Mutations in an antibody Fv modelled against an actinomycete anti-sigma factor antagonist

The site on this anti-sigma factor antagonist from Actinomycetes mixes hydrophobic and acidic side chains across helices and loops. A binder has to cover the nonpolar surface without stranding the neighboring carboxylates, which are costly to strip of water. All structures and binding changes described here are computed predictions, not measurements.

Target sequence: MIEALGQEHDGRASGMTLHEEPERSRVVVYGEIDLAVRQEAGPLCQALAQRALPVVIDATDVEFVDSAGMSVLVRIARDAEAGGYSVVLQHAPWMLKELLTITGVDQLLPFAEGESTPQHPTSPPADAAGD

Starting Fv: VH: EVQLLESGGGLVQPGGSLRLSCAASGFTVRRYFMSWVRQAPGKGLEWVSAIGAGRGDTYYADSVKGRFTISRDNSKNTLYLQMNSLRAEDTAVYYCAKVQVSHGTFDFWGQGTLVTVSS VL: DIQMTQSPSSLSASVGDRVTITCRASQSVGRALNWYQQKPGKAPKLLIYAASKLQSGVPSRFSGSGSGTDFTLTISSLQPEDFATYYCQQVRYPPLTFGQGTKVEIK

This is the structural model for those sequences.
Amino acid sequence: MIEALGQEHDGRASGMTLHEEPERSRVVVYGEIDLAVRQEAGPLCQALAQRALPVVIDATDVEFVDSAGMSVLVRIARDAEAGGYSVVLQHAPWMLKELLTITGVDQLLPFAEGESTPQHPTSPPADAAGD
Amino acid sequence: EVQLLESGGGLVQPGGSLRLSCAASGFTVRRYFMSWVRQAPGKGLEWVSAIGAGRGDTYYADSVKGRFTISRDNSKNTLYLQMNSLRAEDTAVYYCAKVQVSHGTFDFWGQGTLVTVSS
Amino acid sequence: DIQMTQSPSSLSASVGDRVTITCRASQSVGRALNWYQQKPGKAPKLLIYAASKLQSGVPSRFSGSGSGTDFTLTISSLQPEDFATYYCQQVRYPPLTFGQGTKVEIK
């Protein structure tokens, strides 16, 4: 089964799955993250807070995120801040990165090291013709 | 009402330069992912470049990387495409588009400006 | 880069016909696939997003289906205003590539 078919995780096309690792919590998010996913996120968020270990959110298979989905990500980030453990977002697709940037949520939920959108190299002629 | 108006197209020799402008009204350019798309006469659409909202990360098609620079002037609410080292294959109508990032939709387009690269 | 291939390149049809256009991606793009209509001398117009969701103001005779690599745009009953060129676009991974287009002509 290829990723494009809304790859089934836990037998569902969209959702969140906690993978408990010895030194971190890995949260796999996939598909379209919306109200249905938010309604089911409570136990996962509680488990993250109980573990209080560094959190990695793996967004490789995320297709889309709406405002309800964003609220889940914000909750995870705010719980981590309150509990004193780290959270980073890994492999976010460009649409999610842009949505987080536009909303300012990237300040609460930083991208994993090396996951930032590439900066345009400074070009002297382009800069001089500039803005 | 959202409007996008491209300008700056014209006839230019190979190796030359042009700067395209896209004046926006009805929304703030800084707050949206903006893109340039071109269409050679009688041909299909080709995505060229984009600039992200806020801090403005930039993206380029391989065919233009290193030669074209996308930018914006937030005080003028205007998107730009600086085109250097122009080639005959760059001849096209250039559209700017506003992109809704929730689903990556190019929901508003300008009417385009023609760039002709010819000796 | 993800290559998008549309089929057919052109087709002729009569008013009332059912028209089907396909789009194939060179690798999976999930549901991150949009369809556009373009008439001569005009900018493209968004029809379908997220593979199957109808844009506001677009007639219900337009529908989209598919995910991954294979996608279909269907016009259930072709109308005179539907003679145009149709493009798919993947928006999963930059560069956000378009298909080469499918021209729908009146028979």
């Amino acid at each position: 089964m290829i990723e494009a078919l809304g790859q089934e995780h836990d037998g569902r096309a969209s959702g969140m799955t906690l993978h408990e690792e010895p030194e971190r919590s890995r949260v796999v998010v996939y598909g379209e993250i919306d109200l249905a996913v938010r309604q089911e996120a409570g136990p996962l968020c509680q488990a993250l807070a109980q573990r209080a270990l560094p959190v990695v959110i793996d967004a490789t298979d995320v297709e889309f995120v709406d405002s309800a989905g964003m609220s889940v990500l914000v909750r995870i980030a705010r719980d981590a801040e309150a509990g004193g453990y780290s959270v980073v977002l890994q492999h976010a697709p460009w649409m999610l990165k842009e949505l987080l940037t536009i909303t300012g949520v990237d300040q609460l939920l930083p991208f994993a090291e090396g996951e930032s959108t590439p900066q345009h190299p400074t070009s002297p002629p382009a800069d001089a013709a500039g803005d | 009402e959202v409007q996008l108006l491209e300008s700056g197209g014209g006839l230019v020799q190979p190796g030359g330069s042009l700067r395209l402008s896209c004046a926006a009204s009805g929304f703030t350019v800084r707050r949206y992912f903006m893109s340039w798309v071109r269409q050679a006469p009688g041909k299909g659409l080709e995505w060229v470049s984009a600039i992200g909202a806020g801090r403005g990360d930039t993206y380029y098609a391989d065919s233009v990387k290193g030669r074209f620079t996308i930018s914006r002037d937030n005080s003028k609410n205007t998107l730009y495409l600086q085109m250097n080292s122009l080639r005959a294959e760059d001849t096209a109508v250039y559209y700017c588009a506003k992109v809704q990032v929730s689903h990556g939709t190019f929901d508003f387009w300008g009417q385009g400006t023609l760039v002709t690269v010819s000796s | 880069d993800i290559q998008m291939t549309q089929s057919p390149s052109s087709l002729s049809a009569s008013v009332g016909d059912r028209v089907t256009i396909t789009c194939r991606a060179s690798q999976s793009v999930g549901r991150a696939l949009n369809w556009y209509q373009q008439k001569p001398g005009k900018a493209p117009k968004l029809l379908i997003y997220a593979a199957s969701k109808l844009q506001s103001g677009v007639p219900s005779r337009f529908s989209g289906s598919g995910s991954g690599t294979d996608f279909t745009l269907t016009i259930s009953s072709l109308q005179p205003e539907d003679f145009a060129t149709y493009y798919c676009q993947q928006v999963r991974y930059p560069p956000l590539t378009f298909g080469q287009g499918t021209k729908v002509e009146i028979k």

The prefixes H: and L: mark the binder's heavy and light chains, and unprefixed residues belong to the target. Numbering runs sequentially along each chain and follows no antibody scheme. Each trial is compared with the parent sequence, the best design up to that point.

1. The first trial pairs H:D57T with H:G104E. H:D57, in CDR-H2, lies near the like-charged E98, while H:G104, in CDR-H3, grazes W94 and M95. Owing to these mutations, the predicted complex weakens sharply, and the parent sequence stays. No reliable pose emerges, so the new contacts are unknown. A glutamate forced against nonpolar residues could outweigh any relief of repulsion at E98.

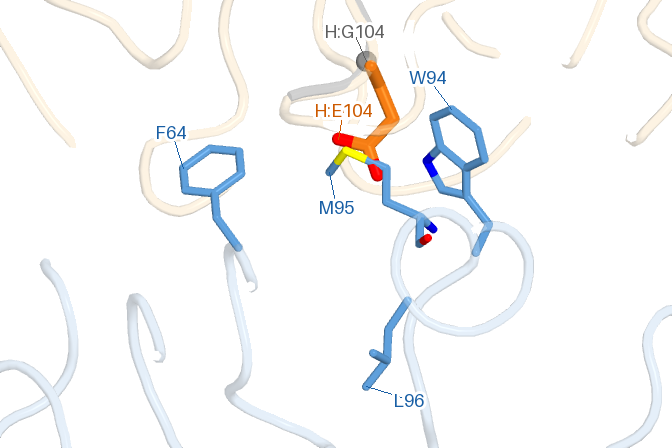
H:G104E, laid onto the parent pose near target F64, W94, M95 and L96; close-ups show the old side chain in gray, the new in orange and target residues in blue. These views use one predicted model apiece and draw its polar contacts as dashes; the text follows the consensus of the predictions, so the two can differ.

2. H:S102A is combined with L:K53R. The CDR-H3 serine lightly touches F64 and M95, and the CDR-L2 lysine forms a salt bridge with E32. Our model estimates that the pair greatly diminishes binding, and it is dropped. Both new residues keep the old contacts, but the pose shifts, costing H:R55 its hydrogen bond to T101 and H:V101 its packing on L99. The local contacts do not explain so large an effect.

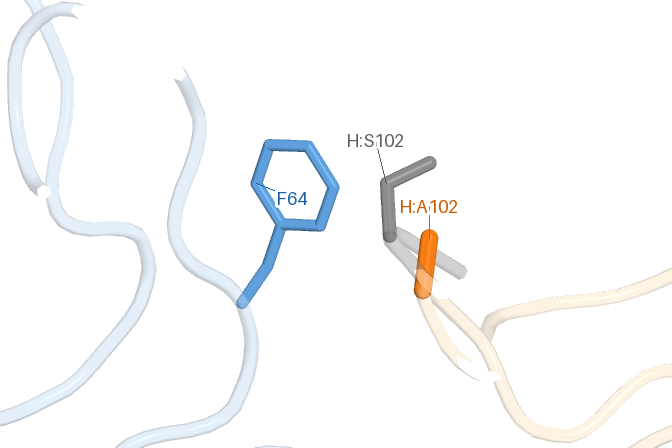
H:S102A beside target F64.

3. Next come H:F33W and L:Y93M. H:F33, in CDR-H1, rests against W94 and E98, whereas L:Y93, in CDR-L3, only brushes W94. With both introduced, the predicted affinity for the target falls steeply, so neither is kept. The variant cannot be placed with confidence. The larger indole may crowd the target helix, although the methionine could also be responsible.

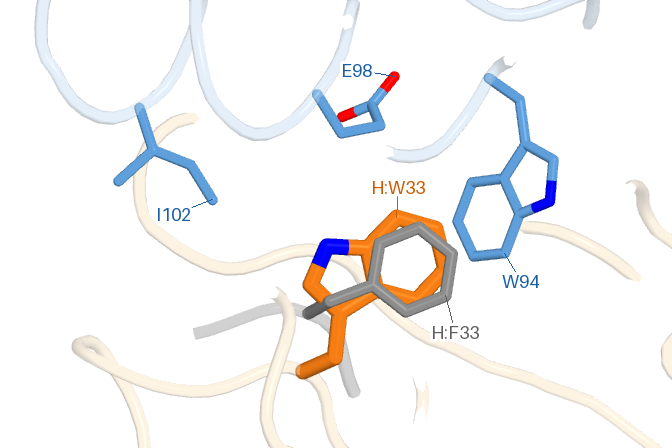
H:F33W with target W94, E98 and I102.

4. This trial makes H:R55S and L:V91Y. H:R55, in CDR-H2, packs against and hydrogen-bonds to T101 and forms a salt bridge with D106. L:V91, in CDR-L3, hydrogen-bonds to W94 through its backbone. Adding these mutations should make binding much weaker, and the parent sequence stands. No dependable pose is found. Serine cannot replace arginine's charge or reach, and tyrosine may be too bulky beside W94.

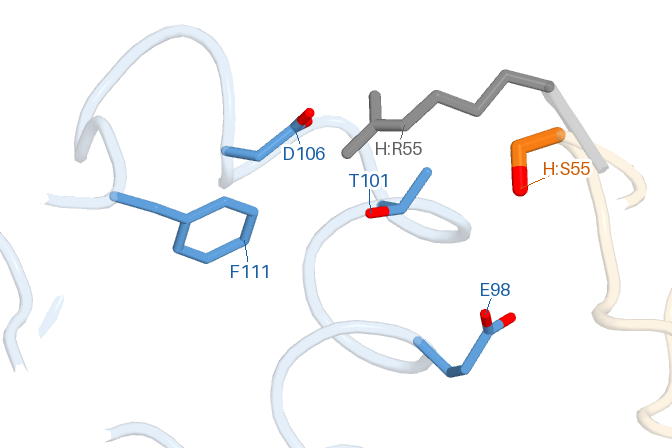
H:R55S with target E98, T101, D106 and F111.

5. H:T58G accompanies L:G30D. The CDR-H2 threonine has no consistent target contact, and the CDR-L1 glycine grazes E63. The combination is predicted to be strongly unfavorable for binding and is discarded. Its pose is unresolved. Plausibly, the aspartate repels E63, or the new glycine loosens CDR-H2.

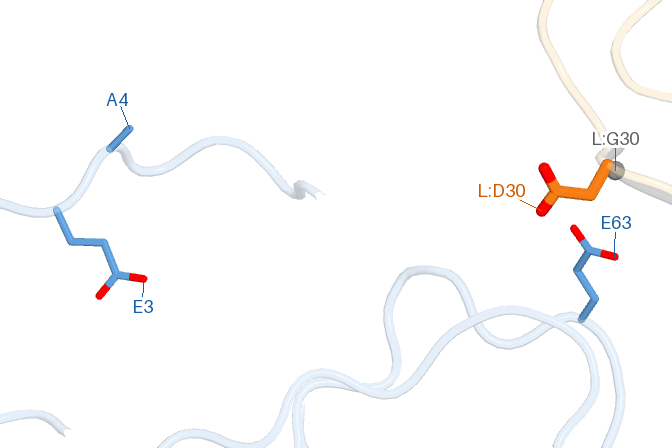
L:G30D near target E3, A4 and E63.

6. H:R31H alters a CDR-H1 residue that just reaches I102, and H:D57W replaces the aspartate near E98. In the modelled complex, this variant binds far less favorably than the parent sequence, which is retained. Again there is no trustworthy pose. Both replacements of H:D57 have now accompanied large losses, so removing its like charge is no assured gain, though the partner mutations may be at fault.

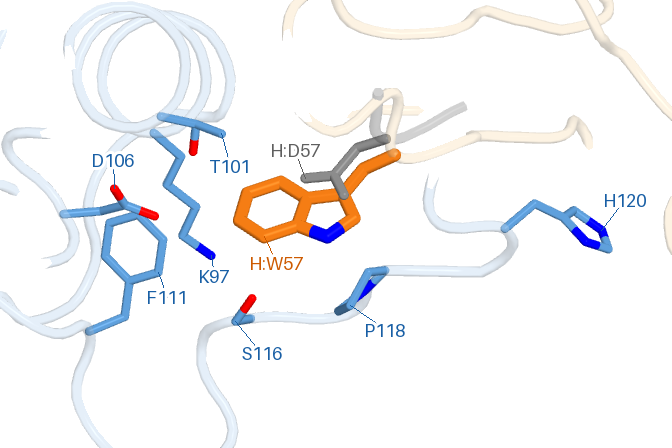
H:D57W amid target K97, T101, D106, F111 and H120.

7. H:S102Q is tried with L:P94L. The serine skims F64 and M95, and the CDR-L3 proline packs against W94. Owing to this pair, the complex is predicted to weaken, and it is set aside. H:Q102 packs on F64 and L:L94 still meets W94. However, the pose moves, separating H:R55 from T101 and L:A50 from F64. The added local packing apparently does not offset the rearrangement.

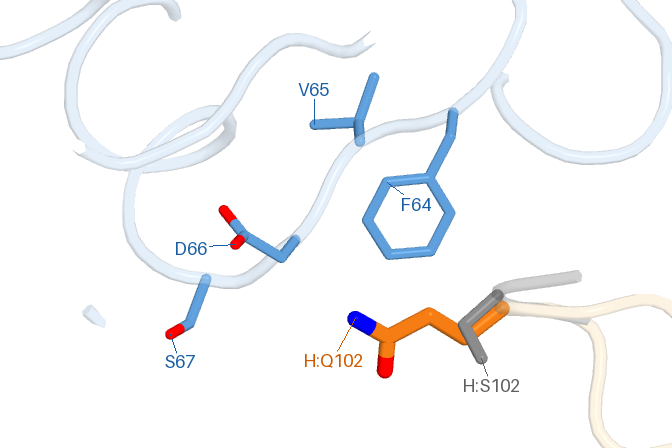
H:S102Q beside target F64, V65, D66 and S67.

8. H:F33S replaces the ring lying on W94 and E98, while L:V29T changes a CDR-L1 residue with no stable target contact. Our model estimates a large drop in binding, and the parent sequence remains. H:S33 keeps W94 but loses E98. In the shifted pose, H:Y59, H:V99 and L:R92 gain contacts with W94, but H:V101 leaves E98, L:A50 leaves F64, and the hydrogen bond from H:R55 to T101 breaks. A small polar residue may cover this part of the helix poorly.

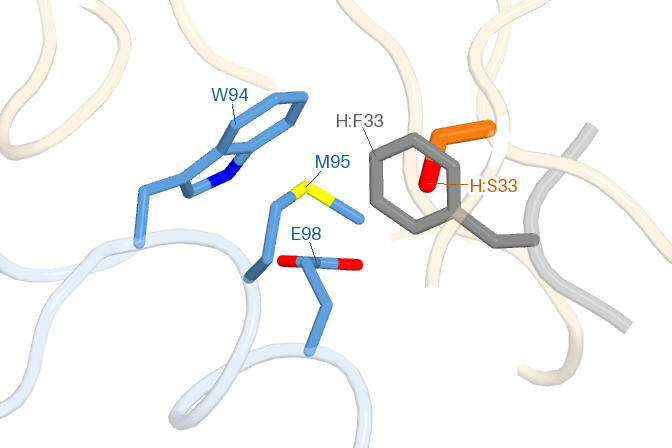
H:F33S with target W94, M95 and E98.

9. H:H103Y is paired with L:P94F. The CDR-H3 histidine packs against F64, and the proline against W94. With these mutations introduced, the predicted affinity rises, and the variant becomes the parent sequence. H:Y103 keeps F64 and now both packs against and hydrogen-bonds to E32, while L:F94 lies on W94. Tyrosine probably suits this spot because its ring covers nonpolar surface and its hydroxyl satisfies a carboxylate. Phenylalanine may also offer W94 a broader face, but neither mutation is tested alone. The pose shifts and H:R55 leaves T101, as in trial 7, so that loss need not be decisive.

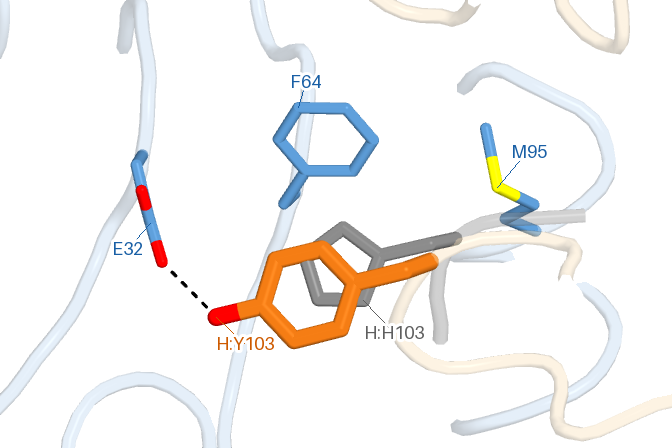
H:H103Y with target E32, F64 and M95.

10. H:V99Q and L:R31Q are made on the new parent sequence. H:V99, in CDR-H3, brushes W94. L:R31, in CDR-L1, here forms salt bridges with E32 and E63, hydrogen-bonds to E63 through its backbone, and packs against E63 and F64. Adding the two glutamines should make binding far weaker, so both are rejected. No credible pose results. Losing a positive charge between two glutamates is a likely cause, and a polar amide beside W94 may contribute.

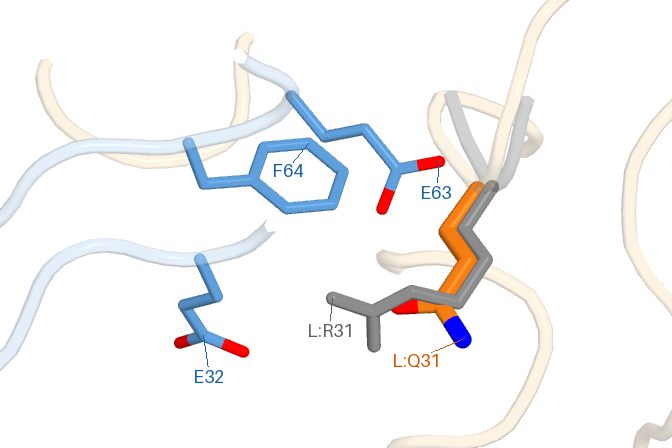
L:R31Q, laid onto the parent pose beside target E32, E63 and F64.

11. The mutations here are H:Y59F and L:R92H. H:Y59, in CDR-H2, hydrogen-bonds to E98 and packs against Q119. L:R92, in CDR-L3, hydrogen-bonds to the backbone of T60 and V62 and rests on P93. The pair is computed to be highly unfavorable for binding and is not carried forward. H:F59, lacking the hydroxyl, packs on P118 instead. L:H92 keeps T60 and P93 and gains contacts with H91, A92 and W94, but loses V62. The shifted pose adds contacts with Q119, W94 and M95, yet removes H:A53 from I102, the packing of H:Y103 on E32 and the salt bridge from L:R31 to E32. The new contacts seem poor substitutes for those lost around the acidic residues.

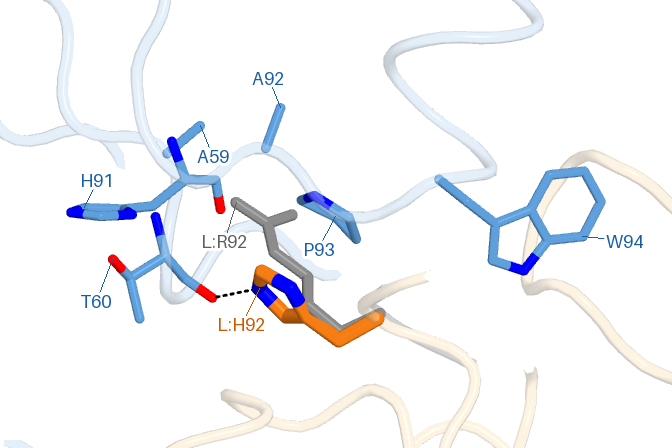
L:R92H, with the old binder laid onto the new pose, near target T60, H91, A92, P93 and W94.

12. H:F33Y is combined with H:S102Q. The phenylalanine packs against W94 and E98, and the serine grazes F64, V65 and M95. In the modelled complex, the variant binds less favorably than the parent sequence and is dropped. The pose shifts, with H:Y33 keeping both contacts and H:Q102 extending only faintly to D66 and L99. The contacts offer no clear explanation, though all three variants replacing H:S102 have fared worse.

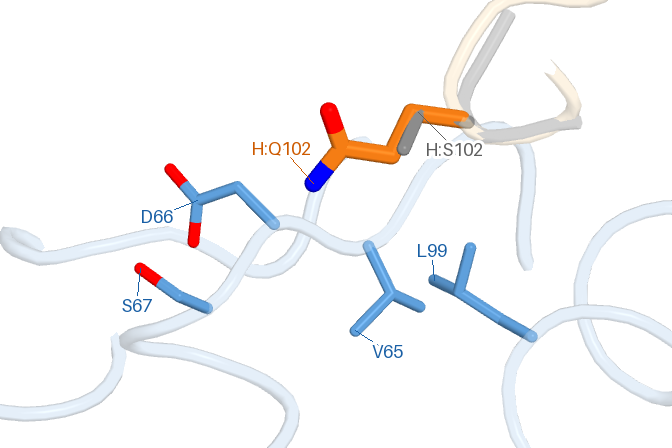
H:S102Q near target V65, D66, S67 and L99.

13. H:F33V is made together with H:G54I. The phenylalanine again starts on W94 and E98, and the CDR-H2 glycine makes only slight contact with A126. Owing to these mutations, the predicted complex strengthens, and both enter the parent sequence. H:V33 keeps W94 and E98, while H:I54 packs against T101 and I102. As the pose adjusts, H:R31 hydrogen-bonds to the backbone of I102 and H:R55 regains its packing on T101. Isoleucine probably covers nonpolar surface that glycine leaves open, and valine may let the helix settle closer while remaining hydrophobic. Their separate contributions are unknown.

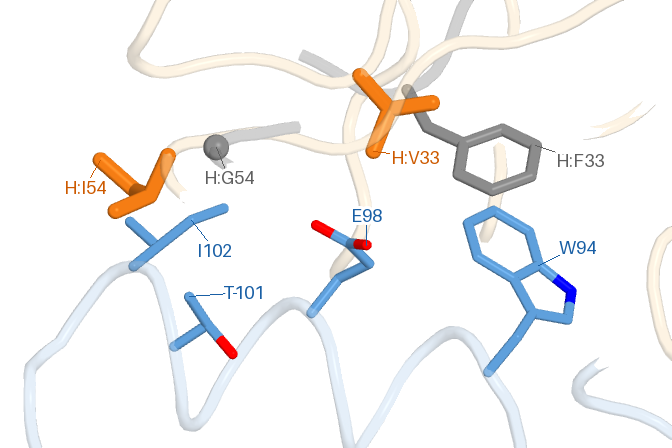
H:F33V and H:G54I with target W94, E98, T101 and I102.

14. H:G52R and H:R55W both alter CDR-H2. The glycine skims E98, and the arginine packs against T101 and pairs with D106. Our model estimates that these mutations diminish binding, so the parent sequence is kept. H:R52 packs against E98 and forms a salt bridge with it, and H:D57 no longer sits close to that glutamate. However, H:W55 only brushes T101, D106 and P125, and the shifted pose takes H:V33 off W94. The new ion pair apparently fails to repay these losses.

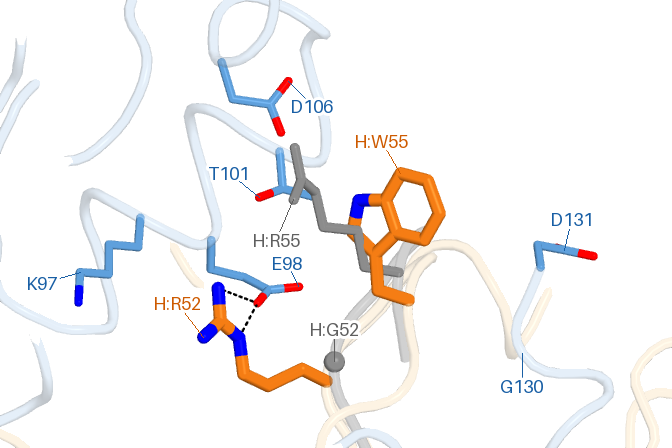
H:G52R and H:R55W near target K97, E98, T101 and D106.

The best design overall comes from trial 13 and carries H:F33V, H:G54I, H:H103Y and L:P94F. It is predicted to bind better than the starting Fv, with a confidently modelled interface.

Final Fv: VH: EVQLLESGGGLVQPGGSLRLSCAASGFTVRRYVMSWVRQAPGKGLEWVSAIGAIRGDTYYADSVKGRFTISRDNSKNTLYLQMNSLRAEDTAVYYCAKVQVSYGTFDFWGQGTLVTVSS VL: DIQMTQSPSSLSASVGDRVTITCRASQSVGRALNWYQQKPGKAPKLLIYAASKLQSGVPSRFSGSGSGTDFTLTISSLQPEDFATYYCQQVRYFPLTFGQGTKVEIK

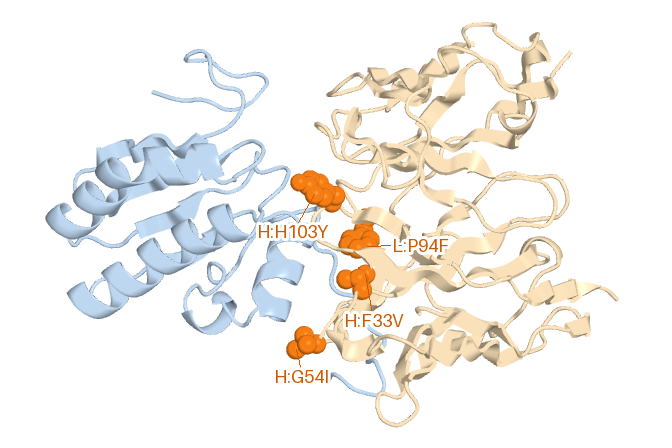
The final complex, with the target in pale blue, the binder in pale orange and side chains that differ from the start as orange spheres.

The predictions favor nonpolar cover along the target helix from W94 to I102. L:F94, L:L96 and H:V33 pack around W94, and H:A53, H:I54 and H:V101 cover the stretch from E98 to I102. Position H:33 appears to suit a compact hydrophobic residue, since variants with tryptophan, tyrosine or serine there all lose ground. On the loops, an aromatic hydrogen-bond donor at H:103 serves both F64 and E32. The acidic residues favor positive partners, with L:R31 at E63, L:K53 at E32 and H:R55 at D106, while L:R92 supplies hydrogen bonds to the backbone of T60 and V62.

The predictions argue against removing these arginines, adding carboxylates beside E63 or W94, and replacing H:S102. They also give no support for replacing H:D57 with threonine or tryptophan, despite its proximity to E98. Because every trial changes two residues, these preferences for individual positions remain inferences.